# Editing a nanobody against a DUF433 domain protein

The target is a DUF433 domain-containing protein from a Dehalococcoidia bacterium, possibly just one domain of it: MEKIVEDFIEIGPDGTAYLRGTDIAVADIIFVYNNSGGSFAAIARHFPELSEEQVDAAFLYFEENTAQVYRDLSNRY

The starting binder is a 118-residue nanobody (VHH): QVQLQESGGGLVQPGGSLRLSCIASGRTSSIFGLGWFRQVPGKERTFVSGIDARDDSTYYVNSVKGRFTISRDRAKNTVYLQMNSLKPEDTAVYYCAANVRRTREGYWGQGTQVTVSS

This is the structural model for those sequences.
Amino acid sequence: MEKIVEDFIEIGPDGTAYLRGTDIAVADIIFVYNNSGGSFAAIARHFPELSEEQVDAAFLYFEENTAQVYRDLSNRY
Amino acid sequence: QVQLQESGGGLVQPGGSLRLSCIASGRTSSIFGLGWFRQVPGKERTFVSGIDARDDSTYYVNSVKGRFTISRDRAKNTVYLQMNSLKPEDTAVYYCAANVRRTREGYWGQGTQVTVSS
Repeated sequence: MEKIVEDFIEIGPDGTAYLRGTDIAVADIIFVYNNSGGSFAAIARHFPELSEEQVDAAFLYFEENTAQVYRDLSNRY
Repeated sequence: QVQLQESGGGLVQPGGSLRLSCIASGRTSSIFGLGWFRQVPGKERTFVSGIDARDDSTYYVNSVKGRFTISRDRAKNTVYLQMNSLKPEDTAVYYCAANVRRTREGYWGQGTQVTVSS
């Protein structure tokens, strides 16, 4: 689980957790998911460039790093 | 396997206060995140506040910082949102949400209406 997350997630200079190789934060995915009432389809529409594996990694990261993702949410939204 | 039930909504004048409650039941030991979201009709649900279930660290969207306080009573499996200095733009249905370990499933309550109007 941690190795899979490390393959997909990186911490930026500002301490924000990003999907590796993108400017999309884990918090952005969680925001869209929550903002849509729990819709994975909404994530796919908002971020069509992301693979299912990237989205899965974002959720696994959130489970393991809840404080960081909540901090990122409060800073960005 | 988690059920959430909100209460405490109502009608209040601008500048007033309300305290929302959310009681969690079922397999609550697996919850890692608890939060409050709100939805205005015709718009998408938005983040208001969250609490890390492991260390009780709290987080707020900028528009509510200093006015809202999230807290919880672990013994009662209840999370609270104390809402002070309420404004008309705070009018929404407020939802409690929980995220559970080892699943991508989120759990939501039925919502409680908060109306801030003169």

The site is mostly helical. It takes in the target's Y33 to F40, including a short loop at G37 and G38, and its C-terminal stretch from D56 to Y77. Numbering runs sequentially along each chain, with no antibody scheme applied.

Every structure and binding effect here is computed, and none is measured. Each step edits the best design so far, beginning with a nanobody that the modelling cannot place reliably on the target.

## Step 1: F32E

F32E is predicted to weaken binding. It replaces an aromatic ring in CDR1 with a carboxylate, but neither version settles into a reliable pose, so there are no contacts to explain the result. We keep the starting design.

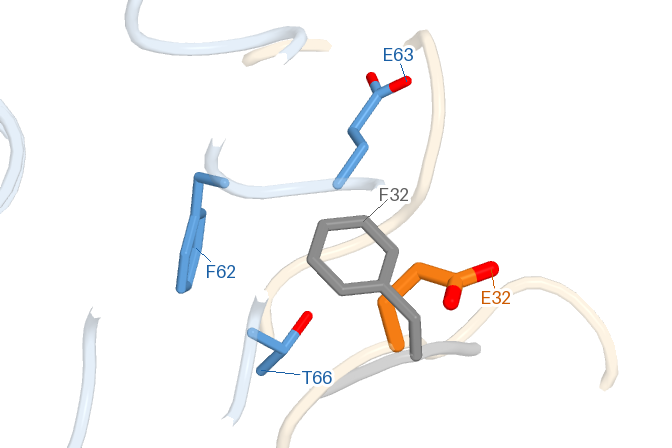
F32E near the target's F62, E63 and T66, with the old side chain in gray, the new one in orange and target residues in blue. Here and below, any dashes link polar atoms that lie close in one sampled model; only those that persist from model to model count as bonds in the text.

## Step 2: G33A+L34V

G33A+L34V, compared with the starting design, is predicted to enhance affinity greatly. The nanobody now has a defined pose, in which A33 of CDR1 grazes the target's T66 and Y70, and V34 grazes Y70.

Such light contacts hardly account for the gain. Alanine restricts the backbone more than glycine and valine favors an extended strand, so the pair may help shape CDR1. We cannot divide the credit, and both edits go forward.

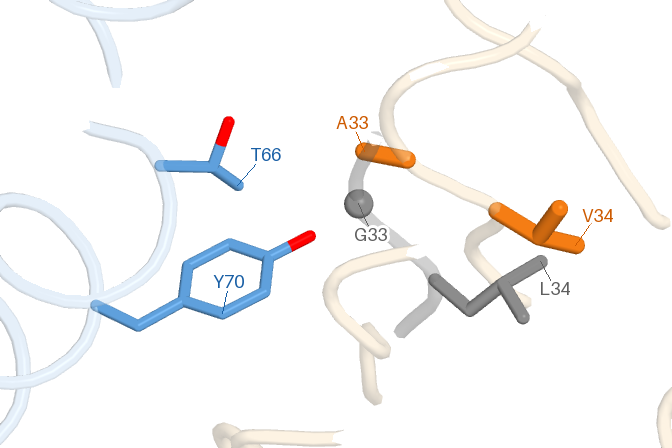
G33A+L34V beside the target's T66 and Y70.

## Step 3: G50F

Swap in G50F and the nanobody ends up a much weaker predicted binder. G50, at the start of CDR2, lightly touches the target's Y70, and with phenylalanine there the pose becomes uncertain. Y70 probably lies too close to leave room for another ring. Glycine stays.

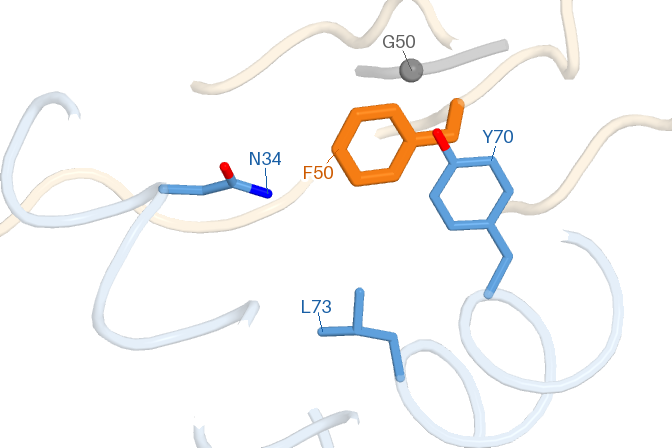
G50F with the target's N34, Y70 and L73.

## Step 4: R54K

Against the target, the R54K form is predicted to perform better than the best design so far. In CDR2, R54 hydrogen-bonds to the target's T66 and the backbone of E63, whereas K54 bonds to the backbone of E64.

The positive charge is retained beside this acidic stretch. Lysine's smaller tip may fit more easily, though the contacts alone do not show why it is preferred. K54 is carried forward.

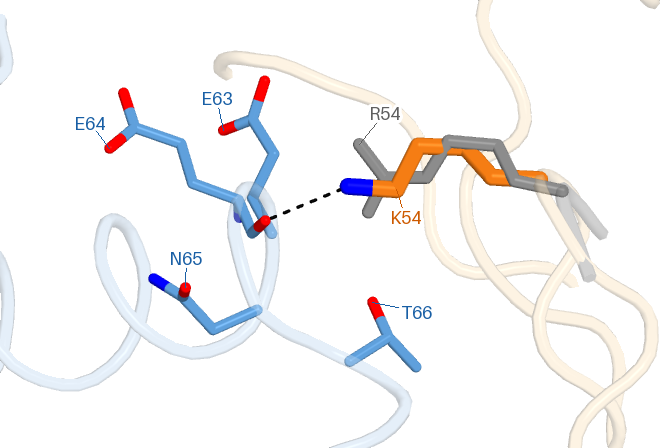
R54K alongside the target's E63, E64, N65 and T66.

## Step 5: D52Q

D52Q sharply weakens predicted binding. D52 in CDR2 rests against the target's T66 and hydrogen-bonds to the backbone of A67. Glutamine does both too, but the nanobody shifts.

Binder A33 and F47 now lean on the target's Y70, with F47 also reaching L73. Meanwhile the framework loses its grip: the main-chain hydrogen bonds from binder R45 to target G37 and from binder F47 to target N34 break, and binder F37 leaves target G37. The longer, neutral side chain seems to keep its local contacts at the expense of these distant ones. D52 stays.

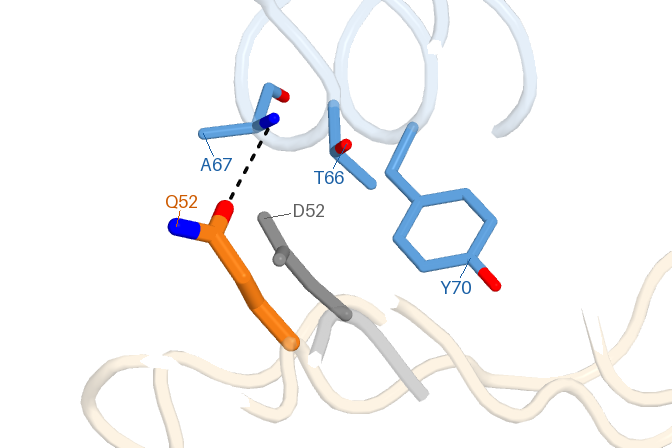
D52Q with the target's T66, A67 and Y70.

## Step 6: R104W

R104W, compared with the best design so far, is predicted to reduce affinity considerably. R104 in CDR3 lies against the target's F40 and forms a salt bridge with D56. Tryptophan instead packs against the target's F59, L60 and E63, hydrogen-bonds to E63, and bonds to Y33 through its own backbone.

That looks generous, but the charge pairing is gone. Binder R45 gains packing on target G37, while binder F37 loses it, binder F47 loses its main-chain bond to target N34, and binder S57 leaves target A67. The ring apparently cannot repay those losses, and we keep arginine.

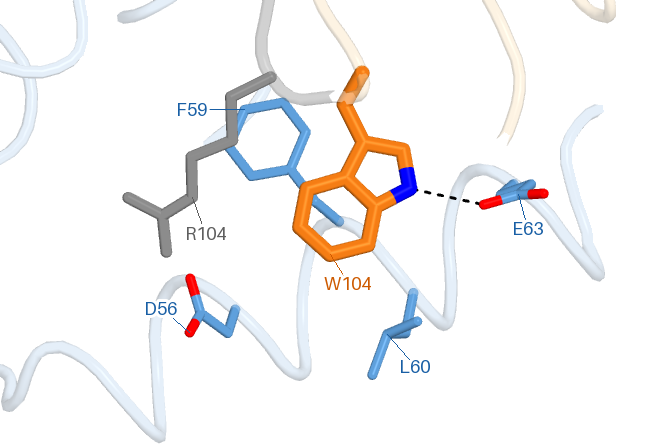
R104W with the target's D56, F59, L60 and E63, the old binder superposed on the new pose.

## Step 7: G50I+S57D

Introduce G50I+S57D and predicted binding becomes far weaker. Within CDR2, I50 presses on the target's Y70, which glycine only brushed, and D57 scarcely meets the target's A67, where serine packed.

The pose shifts. Binder F32, R45 and F47 find new contacts with target T66, N35 and Y70 respectively, but the framework grip on target N34 and G37 is lost. Crowding at 50 would agree with G50F, although a carboxylate beside the methyl of A67 could also cost. Neither edit is kept.

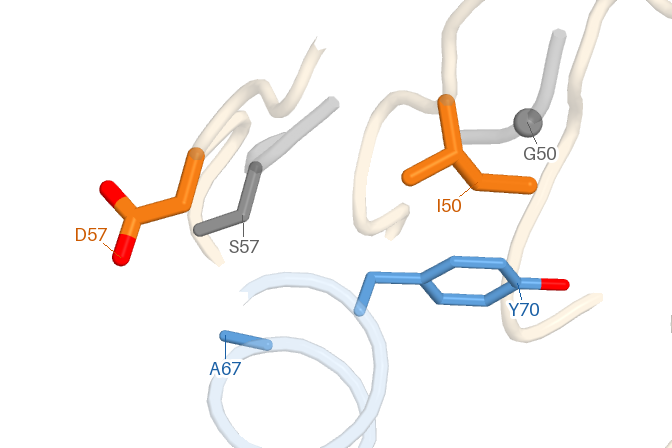
G50I+S57D next to the target's A67 and Y70.

## Step 8: K54R+R104Y

The K54R+R104Y form fares much worse in the prediction than the best design so far. R54 returns to the target's T66 and E63 backbone, giving up E64. Y104 behaves like the tryptophan, trading the target's F40 and D56 for Y33, F59, L60 and E63.

The nanobody again slides onto the target's Y70 and L73 and releases N34 and G37. Both edits resemble changes already seen to be unfavorable alone, so both may contribute. We drop the pair.

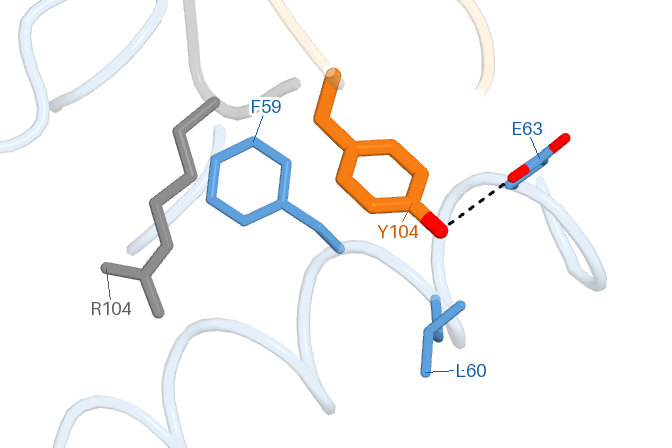
R104Y with the target's F59, L60 and E63, the old binder overlaid on the new pose.

## Step 9: D52E

D52E is predicted to weaken binding severely. Aspartate's contacts with the target's T66 and A67 give way to no dependable pose at all. Glutamate keeps the charge and adds only a methylene, which suggests that length matters here, as it seemed to with glutamine. D52 remains.

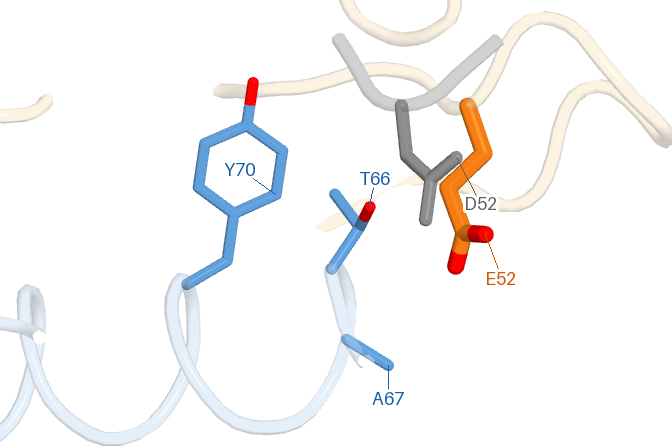
D52E near the target's T66, A67 and Y70.

## Step 10: F32L+D52F

F32L+D52F, set against the best design so far, is expected to reduce affinity drastically. Binder F32 had packed against the target's F62 and E63, and D52 against T66 while bonding to A67. The edited nanobody cannot be placed with confidence.

Leucine removes an aromatic partner for F62, and phenylalanine at 52 is bulky and has no side-chain hydrogen bond to offer. Either could be responsible, and neither goes forward.

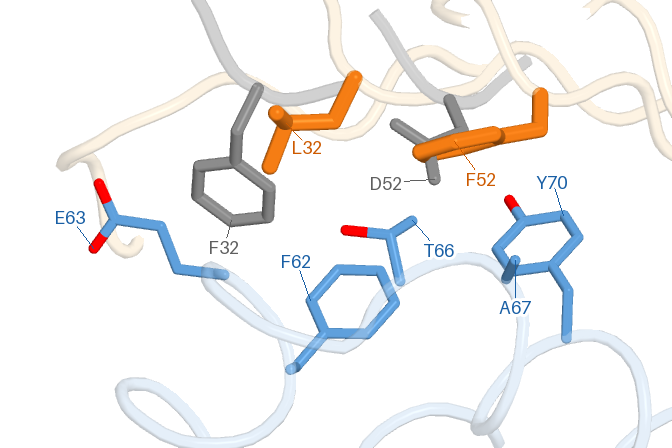
F32L+D52F with the target's F62, E63, T66, A67 and Y70.

## Step 11: D52N+R102F

With D52N+R102F, the nanobody becomes a much weaker binder in the model. N52 hydrogen-bonds to the target's T66 but lets go of the A67 backbone. In CDR3, the backbone of R102 had bonded to the target's E63, which F102 only skims.

The pose moves, bringing binder V34 and F47 to target Y70 and binder Y59 to target R71, and the framework comes off target N34 and G37. Asparagine matches aspartate in size, so charge may matter at 52 too, but the edit at 102 prevents a clean reading. Both are discarded.

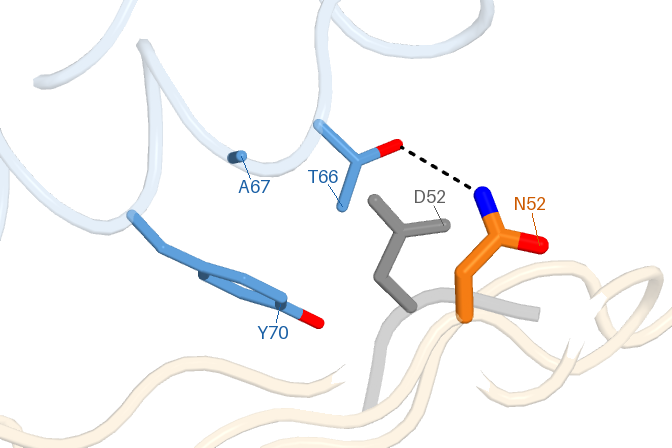
D52N beside the target's T66, A67 and Y70.

## Step 12: Y59S

Against the target, the Y59S form is predicted to perform far worse than the best design so far. Binder Y59 in CDR2 spans the target's Y70, L73 and S74, while serine reaches only Y70.

The nanobody shifts, with its A33 and F47 moving onto Y70 and F47 also onto S74, and the framework grip on target N34 and G37 fails once more. A large side chain at 59 may prop the binder in position. Tyrosine stays.

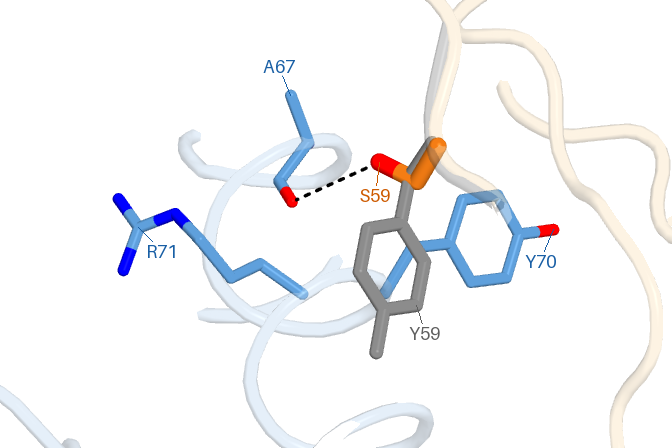
Y59S with the target's A67, Y70 and R71, the old binder laid over the new pose.

## Step 13: G106L

G106L improves predicted binding. G106 in CDR3 makes no lasting contact, whereas leucine packs against the target's Y33, a natural partner for a hydrophobic side chain.

Binder R104 gains a backbone hydrogen bond to that tyrosine and packing on target F59, and binder E44 meets target S36. Binder N99 loses its bond to Y33 and binder F37 leaves target G37, but the framework's main-chain bonds survive. Leucine appears to fill available space, and it is carried forward.

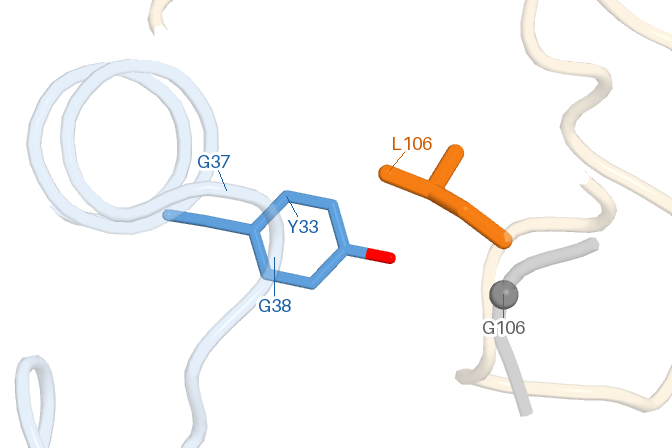
G106L with the target's Y33, G37 and G38.

## Step 14: G50P+I51K

G50P+I51K, compared with the best design so far, is predicted to reduce affinity steeply. P50 sits more firmly on the target's Y70 than glycine did, and binder D52 joins it there. K51, like isoleucine, hardly touches that ring.

Binder E44 leaves target S36, and binder F47 loses its main-chain bond to target N34. Proline may crowd Y70 or distort the strand, and lysine puts a charge at a position usually buried in nanobodies. We cannot separate these effects, and keep neither edit.

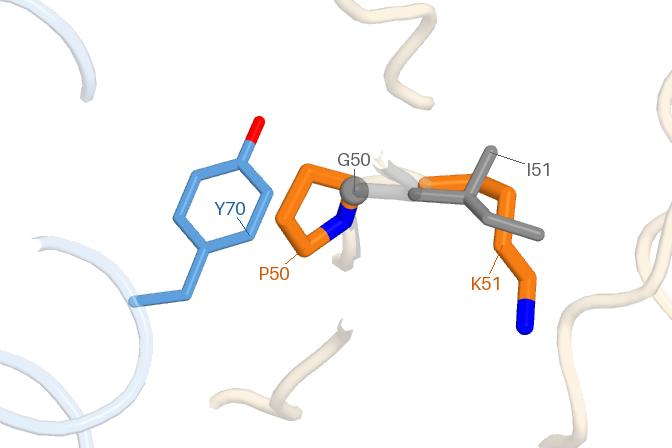
G50P+I51K beside the target's Y70.

## Step 15: T58A

Swap in T58A and the nanobody is predicted to bind about as well as the best design so far. Either residue at this CDR2 position just brushes the target's Y70, and binder D52 gains some packing on target A67. Threonine seems to contribute little, but with no clear gain we leave it.

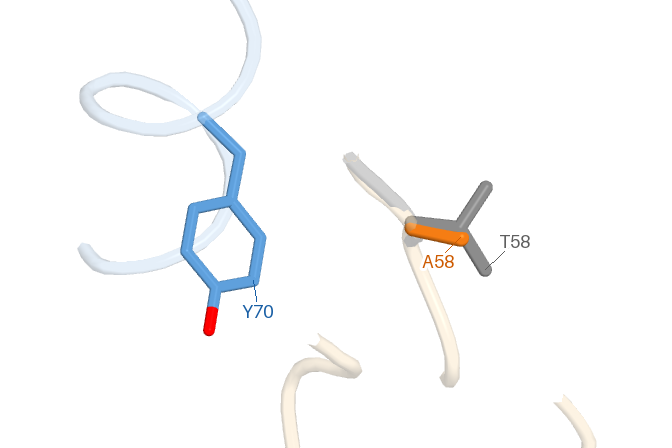
T58A near the target's Y70.

## Step 16: Y59M

The Y59M form performs on a par with the best design so far in the prediction. Methionine keeps tyrosine's packing on the target's Y70 and L73 but misses S74, while binder N99 picks up target F62.

Taken with Y59S, this suggests that position 59 needs hydrophobic reach to L73, with the ring and hydroxyl optional. We retain Y59.

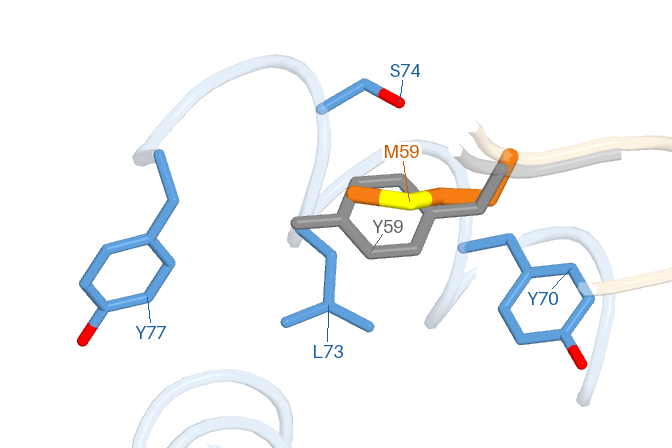
Y59M with the target's Y70, L73, S74 and Y77.

## Step 17: R101K+L106I

R101K+L106I weakens predicted binding. In CDR3, K101 packs against the target's E63 just as arginine did. I106, however, only grazes the target's Y33, and binder R104 loses its packing on target F59.

The contacts point toward isoleucine, whose branch near the backbone may suit Y33 less well, but neither edit is tested alone. Both are dropped.

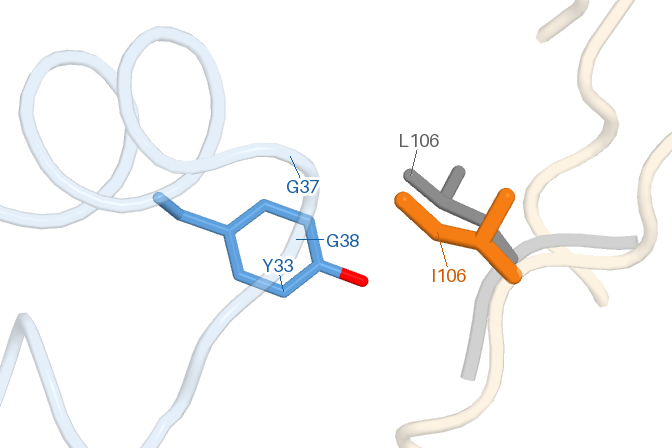
L106I with the target's Y33, G37 and G38.

## The final design

The best design overall carries G33A+L34V+R54K+G106L. It has a confidently modelled interface and is predicted to bind far better than the start.

Its sequence is: QVQLQESGGGLVQPGGSLRLSCIASGRTSSIFAVGWFRQVPGKERTFVSGIDAKDDSTYYVNSVKGRFTISRDRAKNTVYLQMNSLKPEDTAVYYCAANVRRTRELYWGQGTQVTVSS

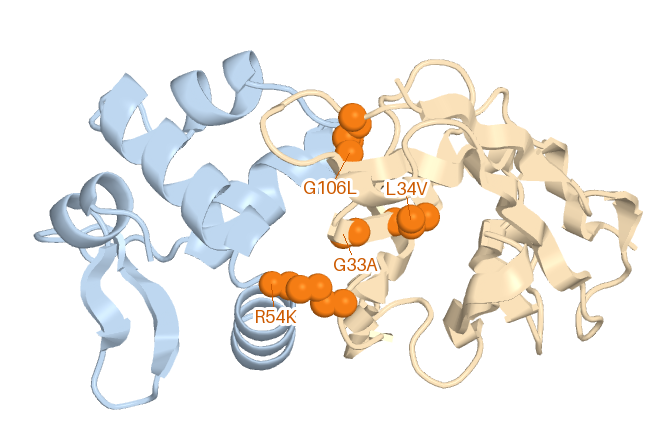
The final complex, with the target in pale blue, the binder in pale orange and the side chains that differ from the start as orange spheres.

## What this target wants

The predictions favor a binder that holds both parts of the site at once. At one end, the nanobody's framework R45 and F47 make main-chain hydrogen bonds to target G37 and N34, supported by packing from binder F37, E44 and T46. CDR3 does best with leucine at 106 against target Y33 and arginine at 104 against target F40 and F59, near the acidic D56.

Along the target's C-terminal stretch, binder F32 meets F62 and E63, and binder R101 and R102 also engage E63. The favored choices here are a short aspartate at 52 for target T66 and A67, and a large hydrophobic residue at 59, tyrosine or methionine, for target Y70 and L73. Binder S57 rests on target A67, and binder N62 bonds to the backbone of target Y77. The A33 and V34 pair and K54 are also favored, although their contacts explain little, while 58 tolerates alanine.

The predictions argue against bulk at 50, longer side chains at 52, a small residue at 59 and aromatic rings at 104. Above all, they warn against trading the framework's main-chain bonds for extra packing on target Y70, an exchange that repeatedly accompanies much weaker predicted binding.